The target is a bacterial DUF427 domain-containing protein, with the sequence: MKATWNDIVLAESDDTVVVEGNHYFPPESLNKDYFKKSEHRTTCPWKGKAHYYDLVDNGNRAEDSAWYYPDPSDEASELKDHVAFYTSQVEVTE

The binder is a nanobody, which starts as: QVQLVETGGGLVQPGGSLRLSCTASGFTSSNYYMRWVRQAPGKGLEWLSGILPDGSYTTYADSVKGRFTISRDNAKNTLYLQMNSLQPDDTAVYFCAAFEFYEFGPPIYEPFEEYWGQGTQVTVSS

A model of the two together, with the target as the first chain:
């Protein structure tokens, strides 16, 4: 799987976890230079509190376009630190 | 009004198997995450397993992984827990729980109501 934004490969991995139709990329597969931590938070009733990244490149910014669970519930422990993307802004392809 | 009813508990010898059922009624849609939780004597609640509304993803606590299998039949509004290789430490009251959620991944609409069954006793003893 490959996550592409603004012609940049943000992540690429054959080891994504698919949950609820979202590909969760392993943290080691991220091209971290393009990710900036956001203060935005949401809560999933079974996965726990989601943290967000902004995507940033040369003055281009997509706010809150990626999320991850740094301290997931036990039910979602396999997703710890894995990153998923909003497909309205980030292209996720094989 | 949502109701959850667990059945299939009982007395079983160590190494034995049981299948628990949880029949749901009063749901207005099939969009419920369902889970199994147990409470051993003198202990707190322990989450065991969960399953998405469409069955596409299942998750297990390490304590039961490989021995227990969660499944659901949405046509019958029934959740199952197949329990194999039961040991005395599996003795507990087993509860079915469910909540409705609106969204897959962030943003998530807060589910307000979590529904619980009354529980079914499982006793593993020689």
């Amino acid at each position: 799987m490959k996550a592409t934004w603004n012609d940049i490969v943000l992540a690429e991995s054959d080891d994504t976890v698919v949950v609820e139709g979202n590909h969760y990329f392993p943290p080691e597969s991220l091209n971290k230079d393009y990710f900036k931590k956001s203060e935005h938070r949401t809560t999933c009733p079974w996965k726990g509190k989601a943290h967000y990244y902004d995507l940033v490149d040369n003055g281009n910014r997509a706010e809150d376009s990626a999320w991850y669970y740094p301290d997931p519930s036990d039910e979602a422990s396999e997703l710890k630190d894995h990153v998923a993307f909003y497909t309205s802004q980030v292209e996720v392809t094989e | 009004q949502v109701q959850l009813v667990e059945t299939g508990g009982g007395l079983v010898q160590p190494g034995g198997s049981l299948r628990l059922s949880c029949t749901a009624s009063g749901f207005t849609s099939s969009n419920y995450y369902m889970r199994w939780v147990r409470q051993a004597p003198g202990k707190g609640l322990e989450w065991l397993s969960g399953i998405l509304p469409d069955g596409s993803y299942t998750t297990y606590a390490d304590s039961v992984k490989g021995r227990f299998t969660i499944s659901r039949d949405n046509a019958k509004n029934t959740l199952y827990l197949q329990m194999n290789s039961l040991q005395p430490d599996d003795t507990a009251v087993y509860f079915c729980a469910a909540f409705e959620f609106y969204e897959f991944g962030p943003p998530i609409y807060e589910p307000f109501e979590e529904y619980w069954g009354q529980g079914t006793q499982v006793t593993v003893s020689s």

The site is formed largely by target loops, flanked by strands and a helix. It combines the nonpolar surfaces of Pro45, Trp46, Trp67 and Tyr86 with the acidic side chains of Glu20, Glu75 and Glu78. Residues are numbered sequentially along each chain, not by an antibody scheme. Nothing here has been assayed, and all structures and effects on binding are a model's predictions.

In the first mutant, Y33W in CDR1, the binder is predicted to hold the target more loosely than the starting design, which is the initial incumbent. Binder Tyr33 lies against target Trp46 and Glu75 and hydrogen-bonds to the latter. The larger indole may not fit these surroundings, but the mutant yields no reliable pose to inspect.

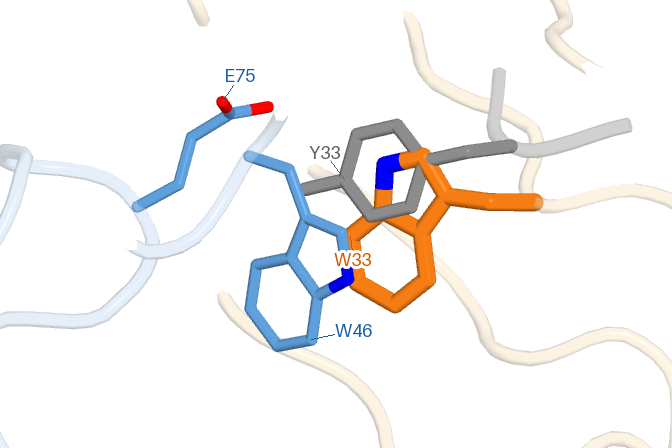
Y33W beside target Trp46 and Glu75, with the old side chain gray, the new one orange and target residues blue. Dashes in these pictures mark polar contacts in a single prediction; the text follows the consensus of the predictions, so the two can differ.

With Y33W and the CDR3 substitution F112Y in place, the binder is expected to underperform the incumbent. Binder Phe112 has no stable target contact, and adding a hydroxyl there does not rescue the tryptophan: the complex remains uncertain.

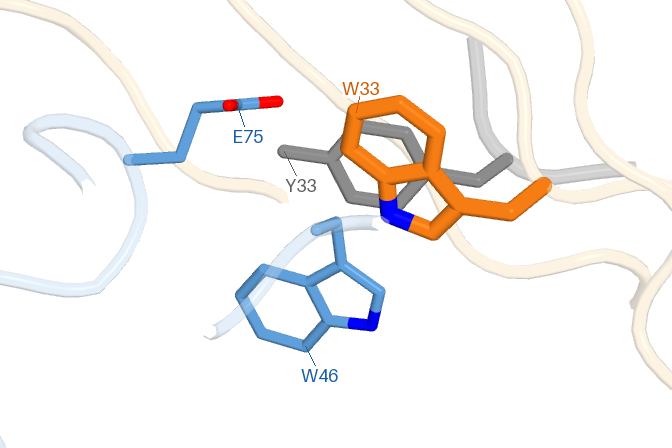
Y33W with target Trp46 and Glu75.

The CDR3 mutant P107V/F112Y is computed to be affinity-preserving. Binder Pro107 rests on target Tyr86, whereas valine only grazes target Thr42. Binder Tyr112 gains contact with target Pro45, while binder Tyr57 loses its packing against target Glu78. These changes may cancel, and the incumbent stays.

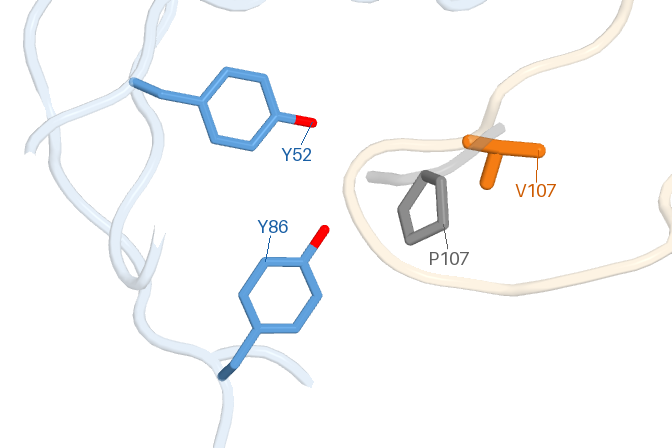
P107V with target Tyr52 and Tyr86.

After F99T in CDR3, the modelled hold on the target is far looser than the incumbent's. Binder Phe99 covers target Pro45 and Trp46. Threonine, which gives no dependable pose, is probably too small and polar for this hydrophobic patch.

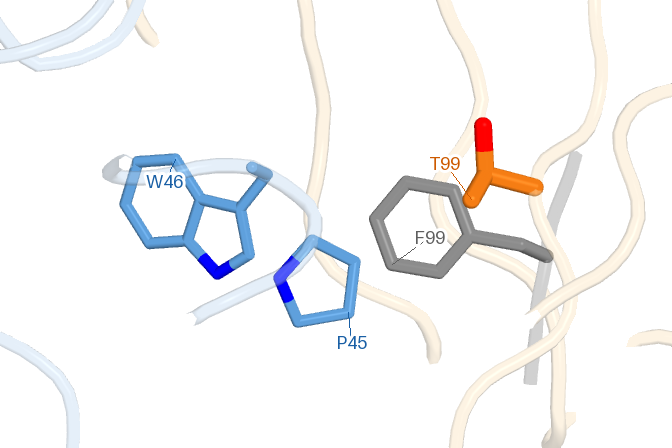
F99T with target Pro45 and Trp46.

With P107V alone, the binder is predicted to match the incumbent, which is retained. Proline's packing on target Tyr86 gives way to glancing contacts with target Thr42, Tyr52 and Tyr86, and binder Tyr57 again stops packing against target Glu78. The proline ring seems dispensable here.

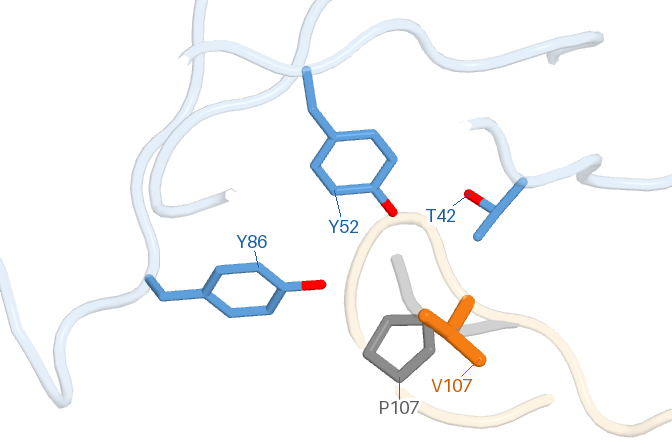
P107V with target Thr42, Tyr52 and Tyr86.

The CDR3 mutant E103L/P107V is modelled as affinity-enhancing and becomes the incumbent. Binder Glu103 has no persistent partner, but leucine lies against target Glu20. Binder Val107 makes no lasting contact, and the packing of binder Tyr57 on target Glu78 is lost. Since P107V alone is neutral, the gain probably comes from E103L, which adds packing and removes a negative charge near a target carboxylate.

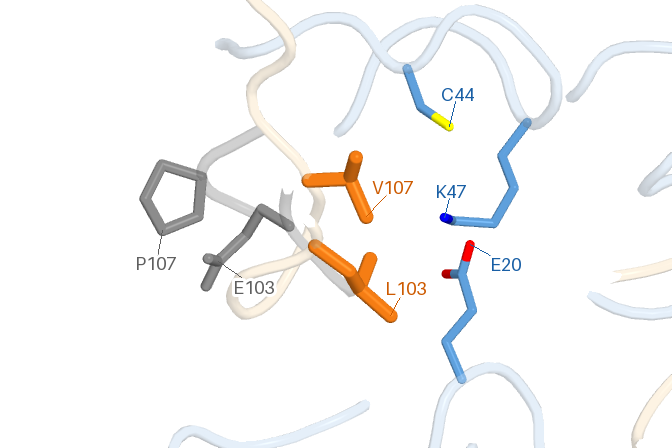
E103L and P107V with target Glu20, Cys44 and Lys47, the old binder laid onto the new pose.

After Y33W in this new background, the binder is expected to hold far more loosely than the incumbent. No credible pose emerges to replace the tyrosine's contacts with target Trp46 and Glu75, so the indole apparently remains hard to accommodate.

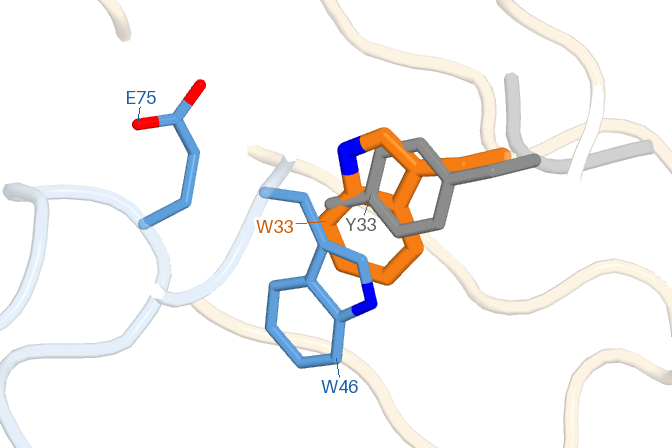
Y33W near target Trp46 and Glu75.

With F99Y in place, the binder falls far below the incumbent in predicted binding and cannot be placed reliably. Tyrosine adds only a hydroxyl to the ring that covers target Pro45 and Trp46, suggesting little tolerance for extra length or polarity there.

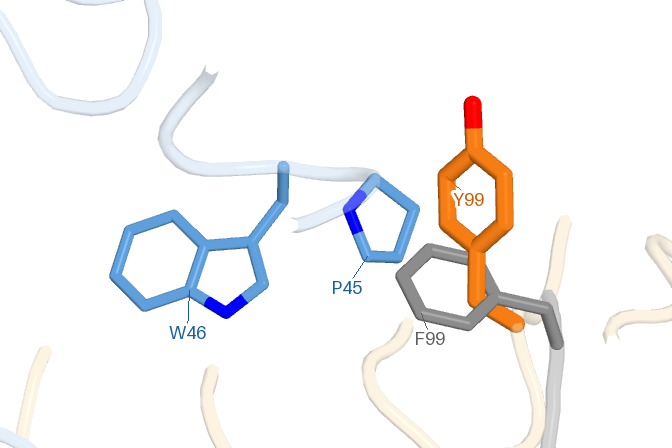
F99Y with target Pro45 and Trp46.

Mutant F101Y, in CDR3, is predicted to enhance affinity and is carried forward. Binder Phe101 merely brushes target Glu20, whereas tyrosine packs against it and forms a hydrogen bond. Here the added hydroxyl finds an acceptor, which plausibly explains the gain.

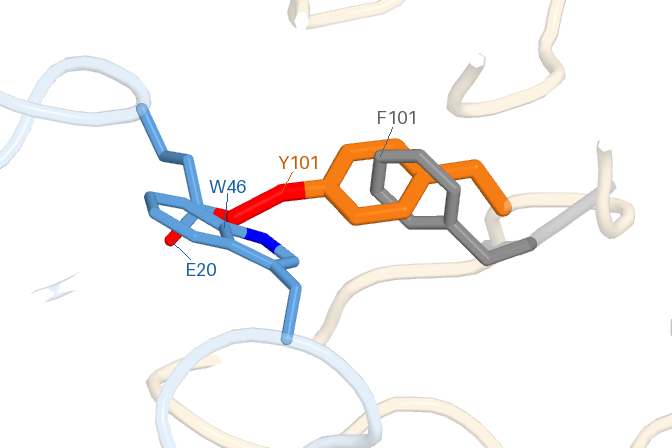
F101Y with target Glu20 and Trp46.

After Y33W, F99I and F112Y together, the binder is computed to hold more tightly than the incumbent, and all three are kept. Each position retains its target partners: Trp46 and Glu75 for Trp33, Pro45 and Trp46 for Ile99, and Pro45 for Tyr112. The pose shifts, however. Binder Tyr101 moves its packing from target Glu20 to Pro45 and Trp46, and binder Val107 reaches target Trp67, while binder Leu52 and Leu103 leave target Trp46 and Glu20, respectively. The smaller isoleucine may make room for the indole, although no mutant isolates its contribution.

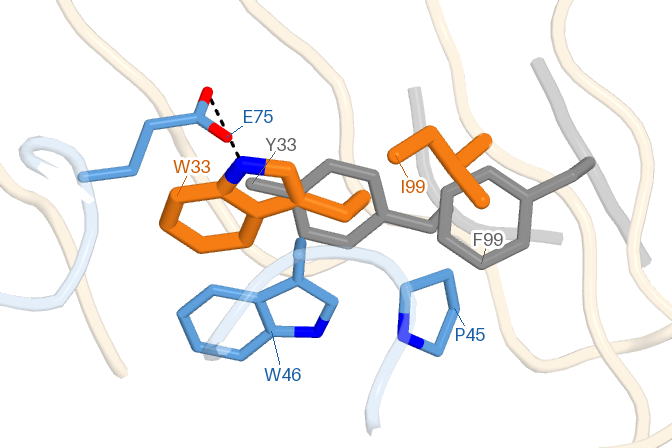
Y33W and F99I with target Pro45, Trp46 and Glu75.

With P111G in CDR3, the binder is predicted to outperform the incumbent, and replaces it. Neither residue contacts the target steadily, but binder Leu103 regains target Glu20, and the backbone of binder Pro106 hydrogen-bonds to target Asn22. Glycine's flexibility may let the loop settle more closely.

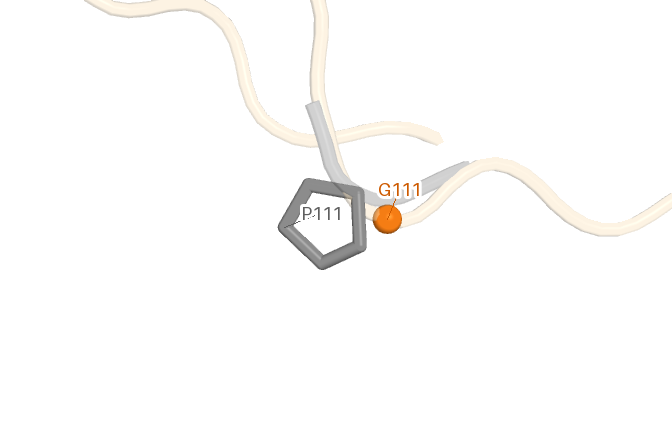
P111G, with no target residue near enough to draw.

Mutant N31D, in CDR1, is modelled as strongly affinity-lowering. Neither side chain has a stable target contact. Elsewhere, binder Ile99 loses target Trp46 and binder Thr59 gains target Glu75. These changes hardly explain so large an effect; longer-range repulsion from the acidic site is one possibility.

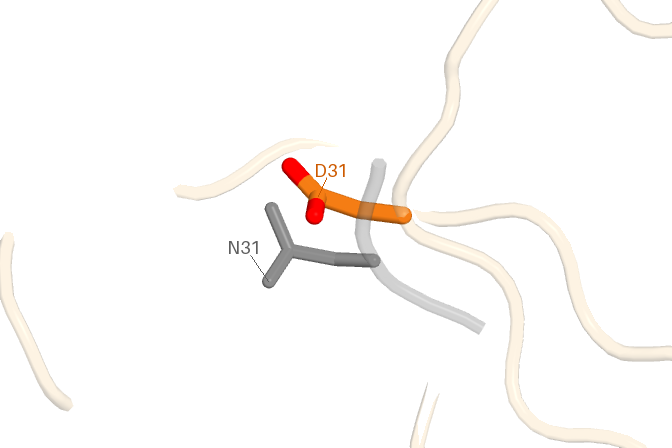
N31D, with no target residue within drawing range.

After W33Y and P106S, the predicted hold is far looser than the incumbent's. Binder Tyr33 keeps target Trp46 and Glu75, and Ser106 in CDR3 keeps target Trp67 and Tyr86 while adding a hydrogen bond to target Asn22. Despite some new packing elsewhere, binder Tyr57 loses target Val17 and binder Ile99 loses target Trp46. Poorer hydrophobic fit or lost proline rigidity could be responsible, but the substitutions cannot be separated.

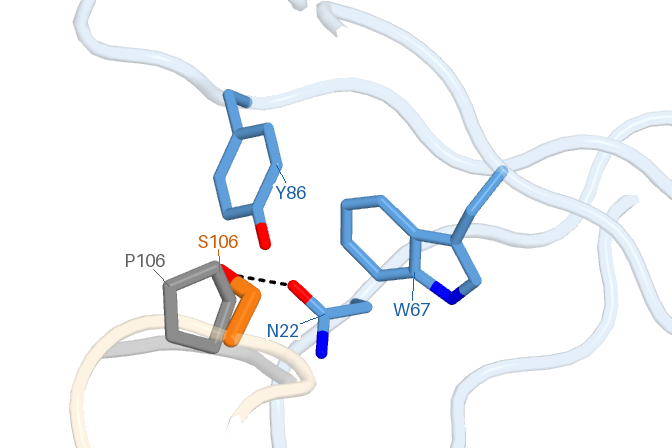
P106S with target Asn22, Trp67 and Tyr86.

With the reversion V107P, the binder is expected to underperform the incumbent. Proline retains valine's contacts with target Trp67 and Tyr86, adding target Tyr52 and a backbone hydrogen bond to target Thr42. Yet binder Pro106 loses its bond to target Asn22, so a ring tolerated earlier may now constrain the loop unfavourably.

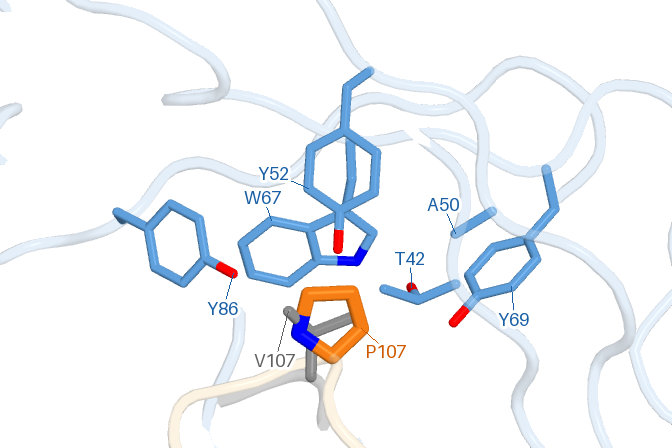
V107P with target Thr42, Ala50, Tyr52, Trp67, Tyr69 and Tyr86.

Mutant Y57D, in CDR2, is computed to lower affinity greatly and has no trustworthy pose. Binder Tyr57 spans target Val17, Val19 and Trp46 and hydrogen-bonds to target Glu78. Aspartate probably forfeits that nonpolar cover while bringing like charges together.

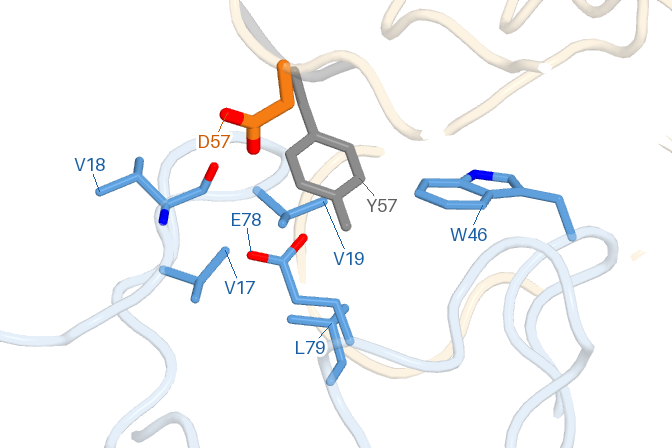
Y57D laid onto the earlier pose, with target Val17, Val18, Val19, Trp46, Glu78 and Leu79.

After W33V and Y101I, the binder is predicted to hold far more loosely than the incumbent, and its placement is uncertain. Binder Trp33 hydrogen-bonds to target Glu75, and binder Tyr101 to target Glu20 and Trp46. The smaller aliphatic side chains can form no such bonds, though either substitution could dominate the loss.

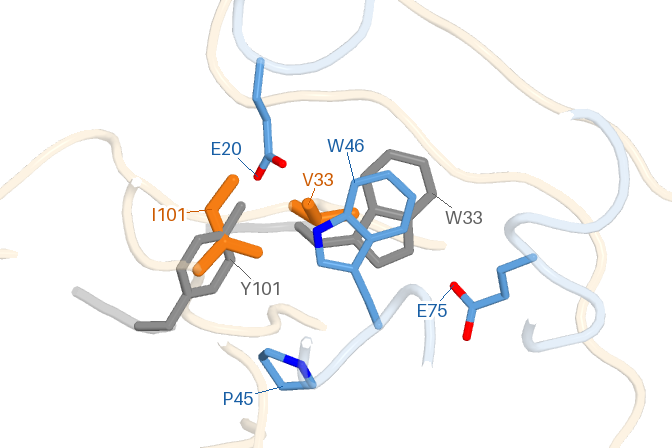
W33V and Y101I laid onto the earlier pose, with target Glu20, Pro45, Trp46 and Glu75.

With V107L in place, modelled binding falls below the incumbent's. Leucine adds target Tyr52 to valine's partners, but the surrounding contacts rearrange. Binder Pro106 trades target Asn22 and Trp67 for a backbone bond to target Tyr86, binder Tyr109 gains target Thr43, and binder Leu103 loses target Glu20. The longer side chain may displace the loop.

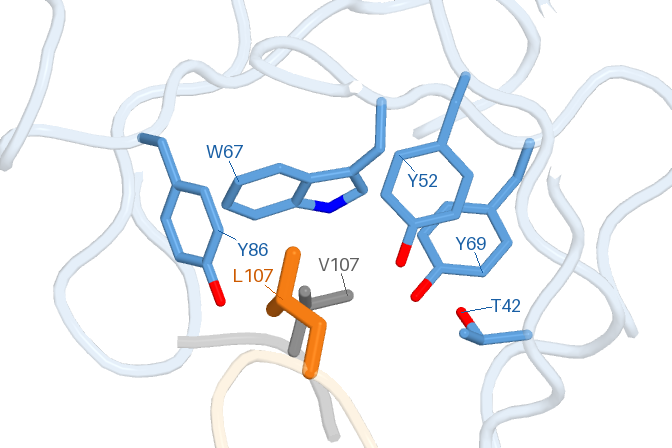
V107L with target Thr42, Tyr52, Trp67, Tyr69 and Tyr86.

Mutant I108V, in CDR3, is predicted to be affinity-lowering. Binder Ile108 lightly touches target Thr42, Tyr52 and Tyr86, whereas the shorter valine keeps no regular contact, and binder Leu103 loses target Glu20. Even this peripheral residue may help seat the loop.

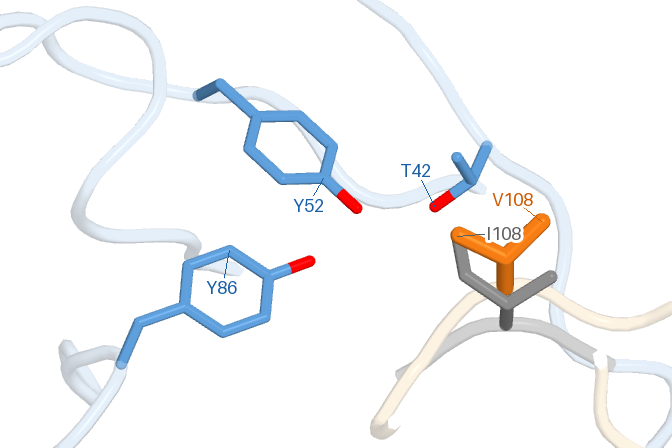
I108V with target Thr42, Tyr52 and Tyr86.

The best design carries Y33W, F99I, F101Y, E103L, P107V, P111G and F112Y. It has a confidently modelled interface and is predicted to bind far better than the starting design. Its sequence is: QVQLVETGGGLVQPGGSLRLSCTASGFTSSNYWMRWVRQAPGKGLEWLSGILPDGSYTTYADSVKGRFTISRDNAKNTLYLQMNSLQPDDTAVYFCAAIEYYLFGPVIYEGYEEYWGQGTQVTVSS

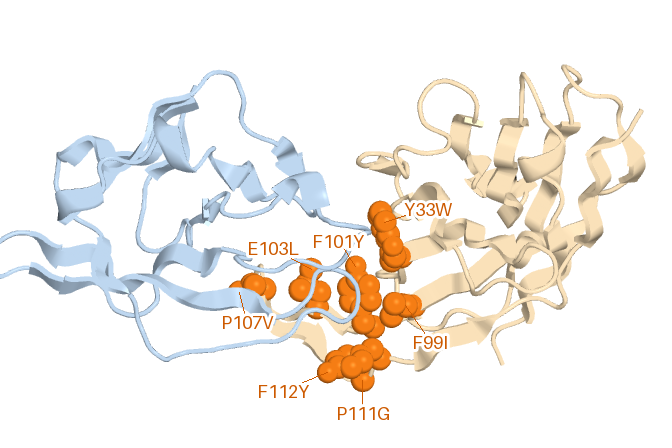
The final complex, with the target pale blue, the binder pale orange and side chains that differ from the start as orange spheres.

Overall, the predictions favour a binder that covers target Pro45 and Trp46 with nonpolar surface and offers hydrogen bonds to the surrounding glutamates. Binder Trp33, Tyr57 and Tyr101 do both, bonding to target Glu75, Glu78 and Glu20, respectively. Binder position 99 is best kept hydrophobic and free of hydroxyls, and Trp33 is favoured only in the company of Ile99 and Tyr112. Untested binder residues also take part: Arg35 forms a salt bridge with target Glu75, framework Trp47 hydrogen-bonds to it, Leu52 lies against target Glu20 and Trp46, and Tyr109 bonds to target Glu20 and Lys47.

Within CDR3, the predictions favour leucine at 103 beside target Glu20, proline and valine at 106 and 107 against target Trp67 and Tyr86, isoleucine at 108 and glycine at 111. They disfavour acidic residues at binder positions 31, 57 and probably 103, the joint replacement of the aromatics at 33 and 101 with aliphatic residues, and extra packing at 107 that costs neighbouring residues their contacts.